# Designing a minibinder for anti-sigma F factor

The target is anti-sigma F factor from an unclassified Candidatus Epulonipiscium.

Target sequence: MVSNQMDIKFKSISSNNSFARAVVGAFLAQLDPTVEQIYDIKMAVSEAVTNAIIHGYNENEDNWVELICRYEQDETGSDVVIEVIDTGCGIENLDQARCEMFSSTAERAGLGFTVMEAVVDKVDIMSKLGEGTRVALHTRLTA

Starting binder sequence: MIVDELVFQRLHDGVLSISVKRFYFDDDTTEEERFEAANEAFEEFKERVGDDDGVTPPSVRELPPRDRRRR

Folding the sequences together gives this model.
């Protein structure tokens, strides 16, 4: 079993979205993913980072986004976990957020999770008002 | 293929925890096997968030095949 991890922080500047996608792509290239697999993961990362910059920090560029990407590789494939963490305002409308998570995919678009839910196996979200939000993306890559 | 979507949620001490998970089953998987998998996933969620205080009833639904993945 092979395991690996990276942990980076970058400023909450919108141009760092493309930086985050590039870093994740380079890191996961070690697993020889298909073009489709890596494209899907980059799109999920892009959505998560956008949520942190726009919704977590209200586009305030004096803040930081932490990006963690780790994998465990075995004989049949690789388990990948990607975490996007902000210390921003958190999800401000907890009652609405709960309703939107139990409704159709279109209604969940208000929380900005539509791409992530469609392309990864599990999305975990933990948020506290005034303290920030953590999004964890879980997917298994098989040949 | 059968695709089930599970949504788990807890609100406790101002912390909102949400988990959205998909299961992919063979067409001959029984409803009992699917229910057991969902229960196991829910117990894992409760263990991860600490206990079931503030946990709402889970949402479990079967997705049509084209909503399984958007690739």
């Amino acid at each position: 079993m092979v395991s690996n991890q990276m942990d980076i922080k970058f400023k909450s500047i919108s141009s760092n979205n493309s930086f985050a996608r590039a870093v994740v792509g380079a890191f996961l290239a070690q697993l020889d993913p298909t073009v489709e697999q890596i494209y899907d993961i980059k799109m999920a990362v892009s959505e998560a980072v956008t949520n942190a910059i726009i919704h977590g920090y209200n586009e305030n560029e004096d803040n930081w986004v932490e990006l963690i990407c780790r994998y465990e590789q075995d004989e049949t494939g690789s388990d990948v976990v990607i975490e996007v963490i902000d210390t921003g305002c958190g999800i401000e409308n907890l009652d609405q957020a709960r309703c939107e998570m139990f409704s159709s995919t279109a209604e969940r678009a208000g929380l900005g999770f539509t791409v992530m839910e469609a392309v990864v196996d599990k999305v975990d979200i933990m948020s506290k008002l005034g303290e920030g939000t953590r999004v964890a993306l879980h997917t298994r890559l098989t040949a | 293929m059968i695709v089930d979507e599970l949504v788990f949620q807890r609100l406790h001490d101002g912390v909102l925890s949400i988990s959205v998970k998909r299961f992919y089953f063979d067409d001959d998987t029984t409803e009992e096997e699917r229910f057991e998998a969902a229960n196991e996933a829910f117990e894992e969620f409760k263990e991860r968030v600490g206990d079931d205080d503030g946990v709402t009833p889970p949402s479990v639904r079967e997705l049509p095949p084209r909503d399984r993945r958007r690739r």

All structures and binding outcomes here are computed, and none has been checked by experiment.

## Ser19Ala and Arg61Lys

This mutant is expected to reduce affinity relative to the starting binder, the first parent sequence. Ser19, on the binder's second strand, hydrogen-bonds to target Asp124, and alanine has no hydroxyl to do so. On the third strand, Lys61 no longer has arginine's like-charge encounter with target Arg108. The lost hydrogen bond may outweigh that relief.

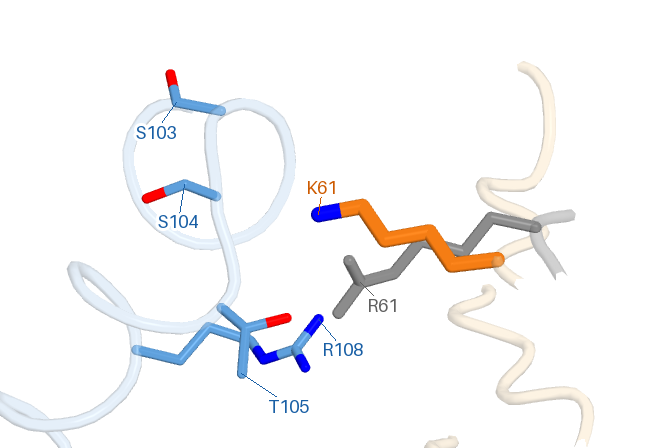
Arg61Lys near target Ser104, Thr105 and Arg108, with the old side chain in gray, the new one in orange and target residues in blue. Here and below, any dashes link polar atoms that lie close in one sampled model; the description keeps to bonds found in a majority of the models.

## Gln9Trp and Ser19Ile

Predicted binding is sharply reduced. In the parent sequence, Gln9 on the first strand rests against target Arg98 and Phe102, while Ser19 bonds to target Asp124. Both replacements are larger and more hydrophobic, but the mutant cannot be placed reliably on the target, so the cause stays unclear.

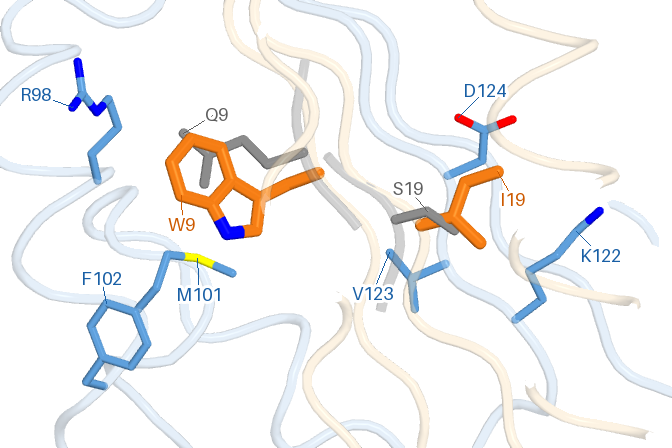
Gln9Trp and Ser19Ile with target Arg98, Phe102 and Asp124.

## Leu16Phe, Ile18Tyr and Ser19Val

Predicted binding is essentially unchanged, and the parent sequence stays. Phe16 trades leucine's contact with target Arg98 for Ile91 and Ala97, and Tyr18 lies against target Leu94 and Ile125 instead of Met101. Both keep the backbone hydrogen bonds that pair the binder's second strand with a target strand. Val19 touches target Lys122 and Asp124 without serine's hydrogen bond, so that bond is dispensable in this combination.

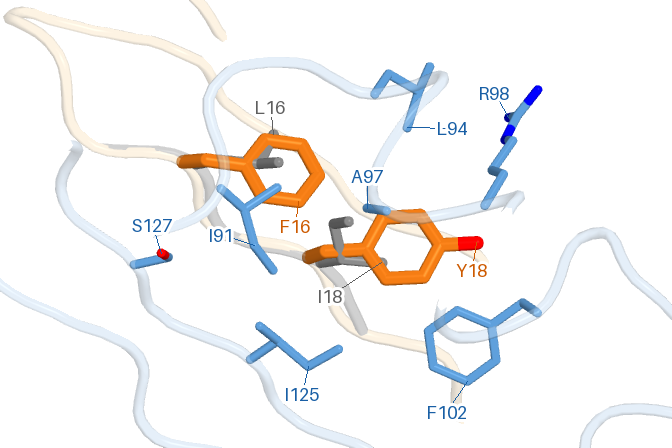
Leu16Phe and Ile18Tyr among target Ile91, Leu94, Ala97 and Ile125.

## Asp13Asn, Ser17Thr and Arg69Ile

Together, these replacements are predicted to diminish binding. Binder positions 13 and 17 only graze the target before and after, while Ile69 in the tail gains a contact with target Ala118. Elsewhere, binder Glu5 loses its salt bridge to target Arg108. That is an uncertain explanation, since the previous mutant loses it too at no net cost.

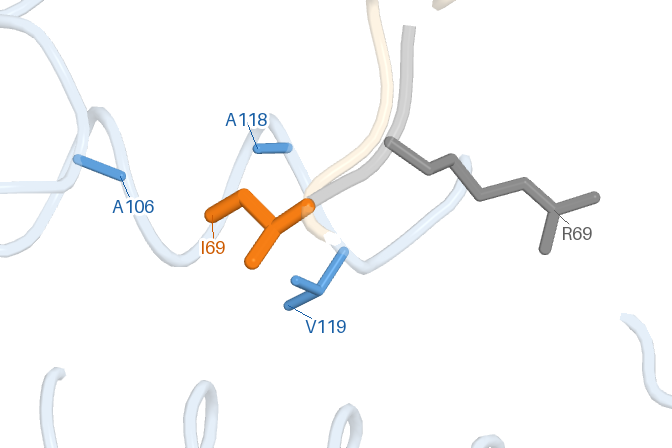
Arg69Ile beside target Ala118 and Val119.

## Leu11Ile and Arg22Gln

Affinity is expected to fall with this pair. Ile11, on the first strand, meets target Arg98, which Leu11 only brushes, while binder Leu16 loses its own contact there. At the far end of the pairing strand, Gln22 keeps the backbone bond to target Asp121 and leans on target Glu117. Removing a positive charge near these acidic residues may hurt, though the contacts give no clear answer.

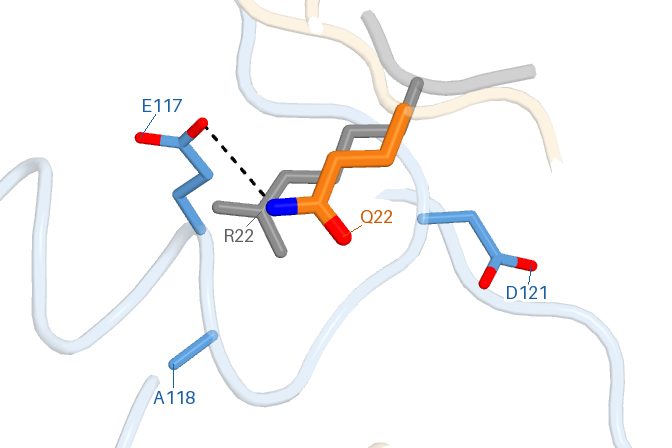
Arg22Gln near target Glu117, Ala118 and Asp121.

## Leu16Lys and Arg61Lys

This mutant leaves predicted binding about where it was and is not kept. Lys16 preserves leucine's contact with target Leu94 and adds a salt bridge to target Asp95, a natural use of lysine's long stem and charged tip. Lys61 has no lasting contact. The binder moves, and its Glu5 swaps target Arg108 for Arg98, so gains and losses may cancel.

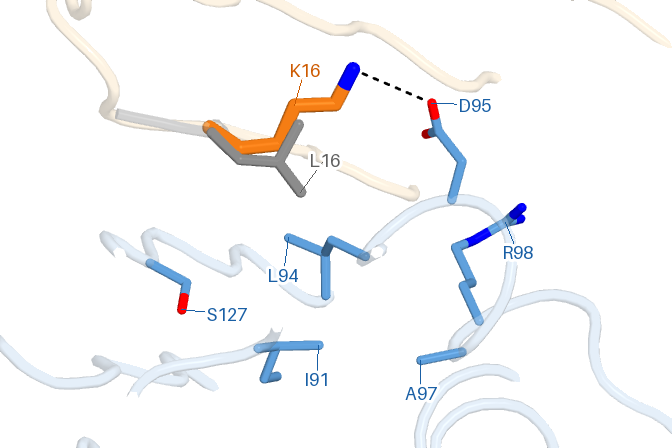
Leu16Lys with target Leu94, Asp95 and Arg98.

## Asp13Glu and Arg48Trp

These replacements are expected to enhance affinity, and the mutant becomes the parent sequence. Arg48, on the binder's helix, forms a salt bridge with target Asp124 but also sits near the positive charge of target Lys122. Trp48 removes both interactions and lays its broad ring against target Asp124 and Met126. Covering that methionine without a charge conflict plausibly explains the gain, since loop position 13 only skims target Lys128 in either form.

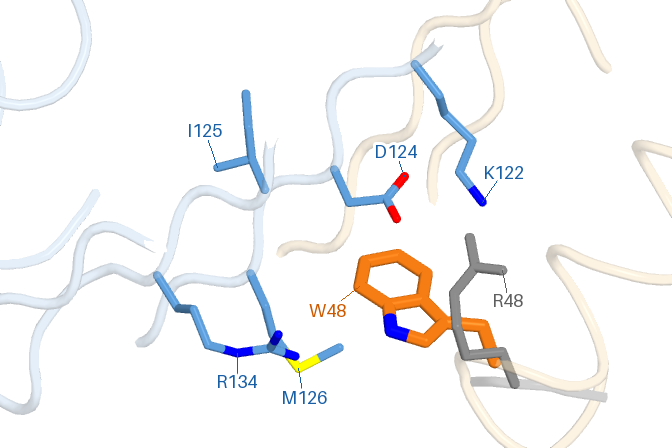
Arg48Trp over target Lys122, Asp124 and Met126.

## Gly14Phe, Val15Tyr and Arg61Gln

This trio is predicted to diminish binding severely. Gly14 sits in the turn before the pairing strand, Val15 contacts target Met126 and Lys128, and Arg61 is only loosely near target Arg108. Adjacent aromatic rings may crowd the turn, or it may need glycine's flexibility. With no trustworthy bound structure for the mutant, these remain guesses.

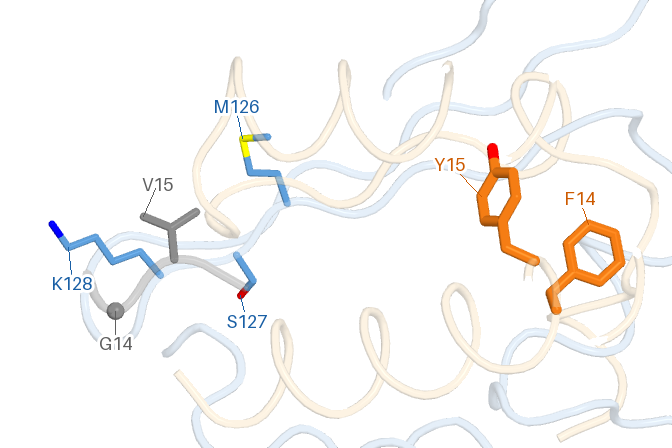
Val15Tyr and Gly14Phe, overlaid on the parent's pose, beside target Met126, Ser127 and Lys128.

## Glu13Asp, Lys21Glu and Arg22Trp

Predicted binding is improved, making this mutant the new parent sequence. Arg22 hydrogen-bonds to the backbone of target Glu117. Trp22 instead spreads across target Met116, Glu117, Val120, Asp121 and Val123, a partly hydrophobic patch that suits a large ring, and keeps the backbone bond to Asp121. Glu21 touches target Lys122 as lysine did, now with a complementary charge, and position 13 regains its original aspartate.

The binder also resettles, bringing its Val3 against target Glu117 and its Glu5 into a hydrogen bond with target Thr114. Trp22 looks like the main contributor, though it is not tested alone.

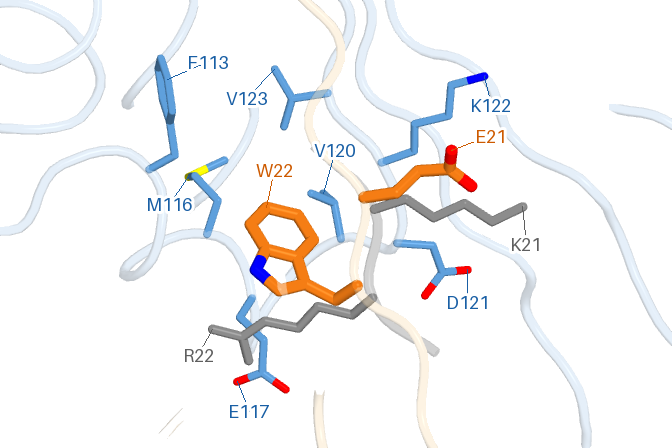
Arg22Trp and Lys21Glu with target Met116, Glu117, Val120, Lys122 and Val123.

## Glu5Lys, Gln9Arg and Trp22Arg

Expected affinity drops steeply. Arg22 retains the backbone bond but none of tryptophan's packing. Lys5 exchanges the hydrogen bond to target Thr114 for a salt bridge with target Glu117, and Arg9 leaves target Leu94 to sit by the like-charged Arg98. The binder shifts, and the new salt bridge apparently cannot make up the difference.

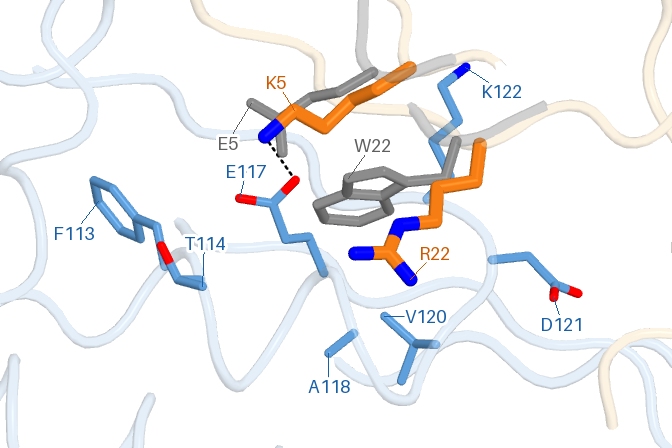
Trp22Arg and Glu5Lys near target Thr114, Glu117 and Asp121.

## Ser17Tyr, Trp22Arg and Glu32Ala

Here too, predicted binding is greatly reduced. Tyr17 lies on target Met126, which serine scarcely reaches, and binder helix position 32 makes no stable target contact in either form. Arg22 vacates the patch that tryptophan covers, and binder Val3 and Glu5 lose their hold on target Glu117 and Thr114. Losing the ring is the likeliest cause.

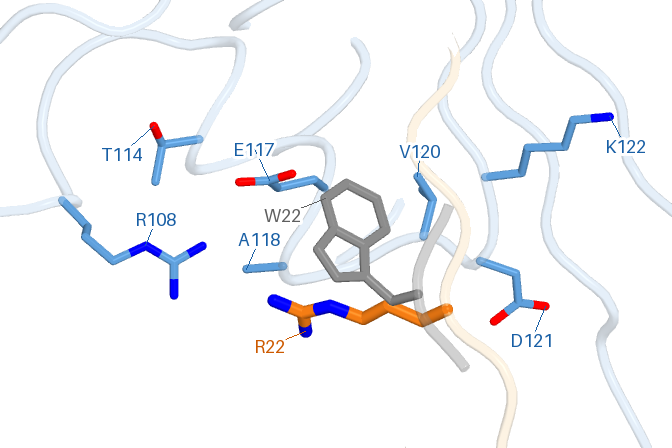
Trp22Arg with target Glu117, Val120 and Asp121.

## Trp22Arg, Thr29Ala and Asp51Thr

The mutant is expected to reduce affinity substantially. Binder loop positions 29 and 51 have no steady target contact before or after, which points to position 22. Arg22 forms a salt bridge with target Glu117 but gives up target Met116, Val120 and Val123. Charge pairing seems a poor substitute for covering those nonpolar side chains.

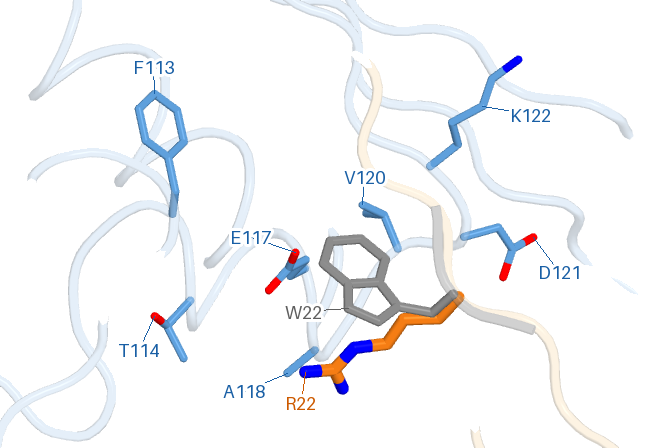
Trp22Arg beside target Phe113, Glu117 and Val120.

## Leu16Arg and Arg66Ala

This pair is predicted to diminish binding. Leu16 rests against target Ile91 and Asn93 in the parent sequence, whereas Arg16 contacts target Leu94 as the binder repositions. In the tail, Ala66 cannot maintain arginine's salt bridge to target Glu117. Since position 16 took lysine without net harm earlier, that bridge may matter more, though the parent sequence has changed since then.

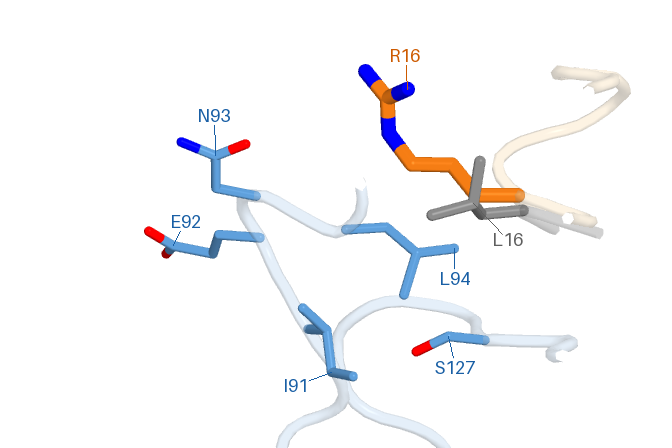
Leu16Arg near target Ile91, Asn93 and Leu94.

## Ile18Ser and Glu31Leu

A large loss of affinity is expected. Ile18, midway along the pairing strand, now nestles among target Leu94, Phe113 and Ile125. Serine keeps the backbone bond to Ile125 but is too small and polar to fill that hydrophobic site. Binder helix position 31 makes no lasting target contact either way, so the emptied site probably accounts for the loss.

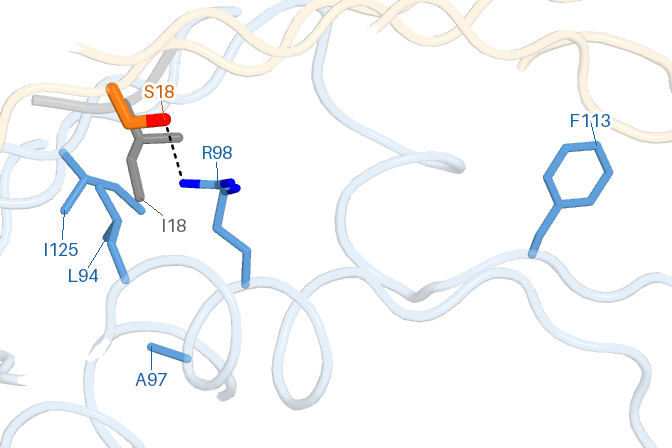
Ile18Ser facing target Leu94, Phe113 and Ile125.

## Ile18Ser and Trp22Arg

With both replacements, predicted binding is far weaker. Ser18 finds a hydrogen bond to target Arg98, while Arg22 bonds to the backbone of target Glu117 and touches target Ala118. The strand pairing survives at both positions, suggesting that backbone bonds and new polar contacts cannot stand in for the hydrophobic packing of Ile18 and Trp22.

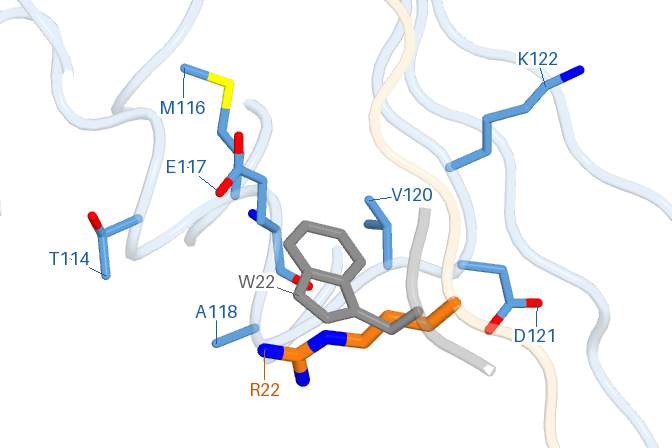
Trp22Arg with target Met116, Glu117 and Ala118.

## Gln9Arg, Ile18Ser and Trp22Arg

This combination is predicted to diminish binding markedly. Arg9 trades glutamine's contact with target Leu94 for a hydrogen bond to the backbone of target Ser103, but comes near the positive charge of target Arg108. Ser18 and Arg22 again leave both hydrophobic sites unfilled, which is probably enough to explain the result.

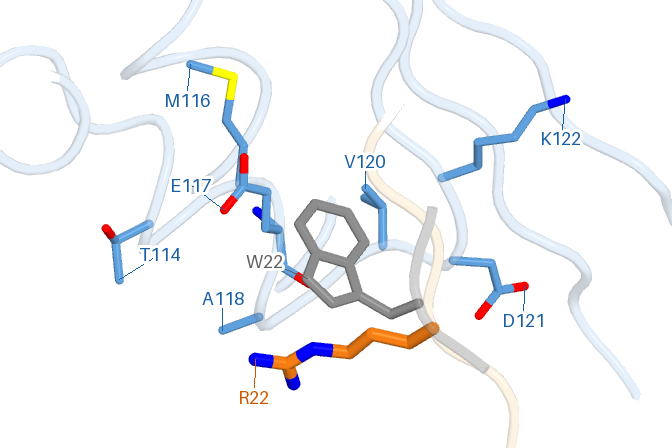
Trp22Arg near target Glu117, Ala118 and Val120.

## Ser17Tyr and Ile18Ser

Predicted binding is heavily reduced. Tyr17 adds a contact with target Met126, but Ser18 gives up isoleucine's packing against target Leu94, Phe113 and Ile125. Binder Val7 also loses target Leu94. Neighbouring side chains on a strand point in opposite directions, so extra bulk at 17 is unlikely to fill a gap at 18.

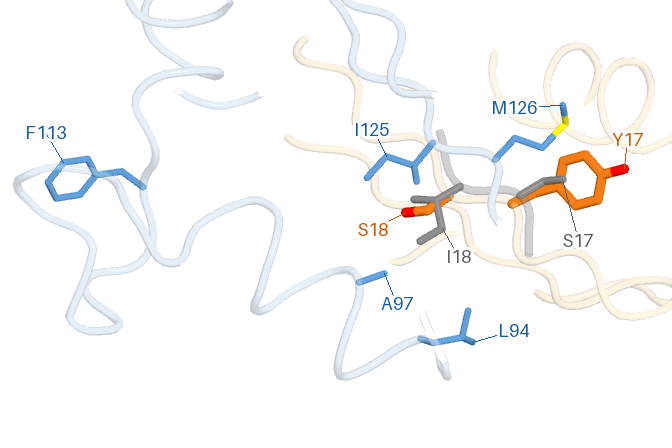
Ile18Ser and Ser17Tyr with target Leu94, Phe113, Ile125 and Met126.

## Ser17Tyr, Trp22Arg and Pro58Val

These replacements are expected to reduce affinity. Tyr17 again reaches target Met126, and Arg22 substitutes a hydrogen bond to the backbone of target Glu117 for tryptophan's broad packing. Binder loop position 58 has no regular target contact as proline or valine. The predicted loss is milder than in the other Trp22Arg mutants, for reasons the contacts do not reveal.

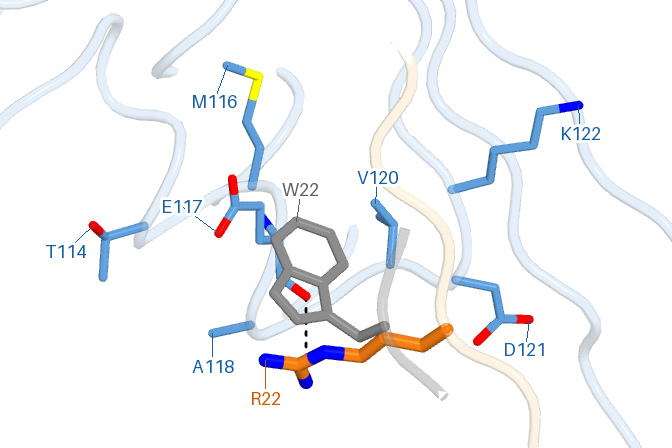
Trp22Arg beside target Met116, Glu117 and Val120.

## Gly14Asn, Ser19Asn and Leu63His

Expected affinity falls considerably. Asn19 keeps serine's hydrogen bond to target Asp124, adds one to the backbone of target Val123 and touches target Lys122. His63, in a binder loop, bonds to target Glu117 but loses leucine's packing against target Thr114 and Glu117. Asn14, like glycine, stays at the margin. The binder shifts and its Val3 and Glu5 lose the same target helix, so lost packing or an altered turn may outweigh the added bonds.

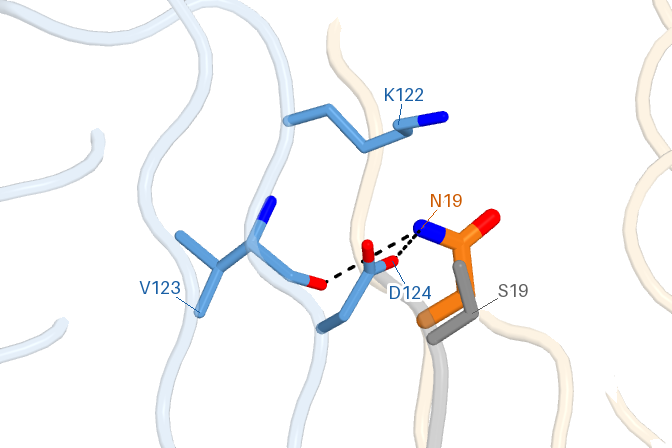
Ser19Asn with target Lys122, Val123 and Asp124.

## What this target wants from a binder

The best design is the Glu13Asp, Lys21Glu and Arg22Trp mutant. It differs from the start by Lys21Glu, Arg22Trp and Arg48Trp, and its predicted binding is much improved, with a confidently modelled interface.

Final binder sequence: MIVDELVFQRLHDGVLSISVEWFYFDDDTTEEERFEAANEAFEEFKEWVGDDDGVTPPSVRELPPRDRRRR

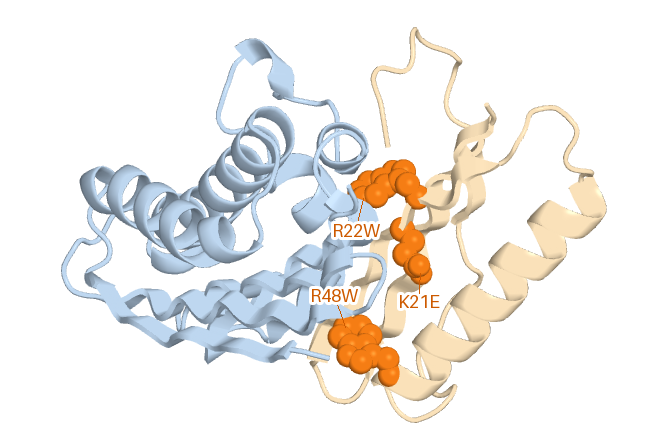
The final complex, with the target in pale blue, the binder in pale orange and side chains that differ from the start as orange spheres.

The predictions favor a binder strand whose positions 16, 18, 20 and 22 form backbone hydrogen bonds with target Ser127, Ile125, Val123 and Asp121. Along it, position 18 needs a sizeable, largely hydrophobic side chain for target Leu94, Phe113 and Ile125, and position 22 does best with tryptophan over target Met116, Val120 and Val123. On the strand's other face, the favored design has Glu21 beside target Lys122 and the helix's Trp48 over target Met126, though neither replacement is tested alone.

Binder Glu5, Leu63 and Arg66 appear to support this core by engaging target Thr114 and Glu117. Position 16 is more forgiving, having accepted phenylalanine or lysine in combination on the starting binder. Position 19 has no simple rule, so its serine is the cautious choice.

The predictions argue most clearly against serine at 18 and against returning Trp22 to arginine. More tentatively, they disfavor replacing Gly14 or placing arginine at 9, near the target's own arginines. At the two hydrophobic sites, they consistently favor close packing over an extra hydrogen bond or salt bridge.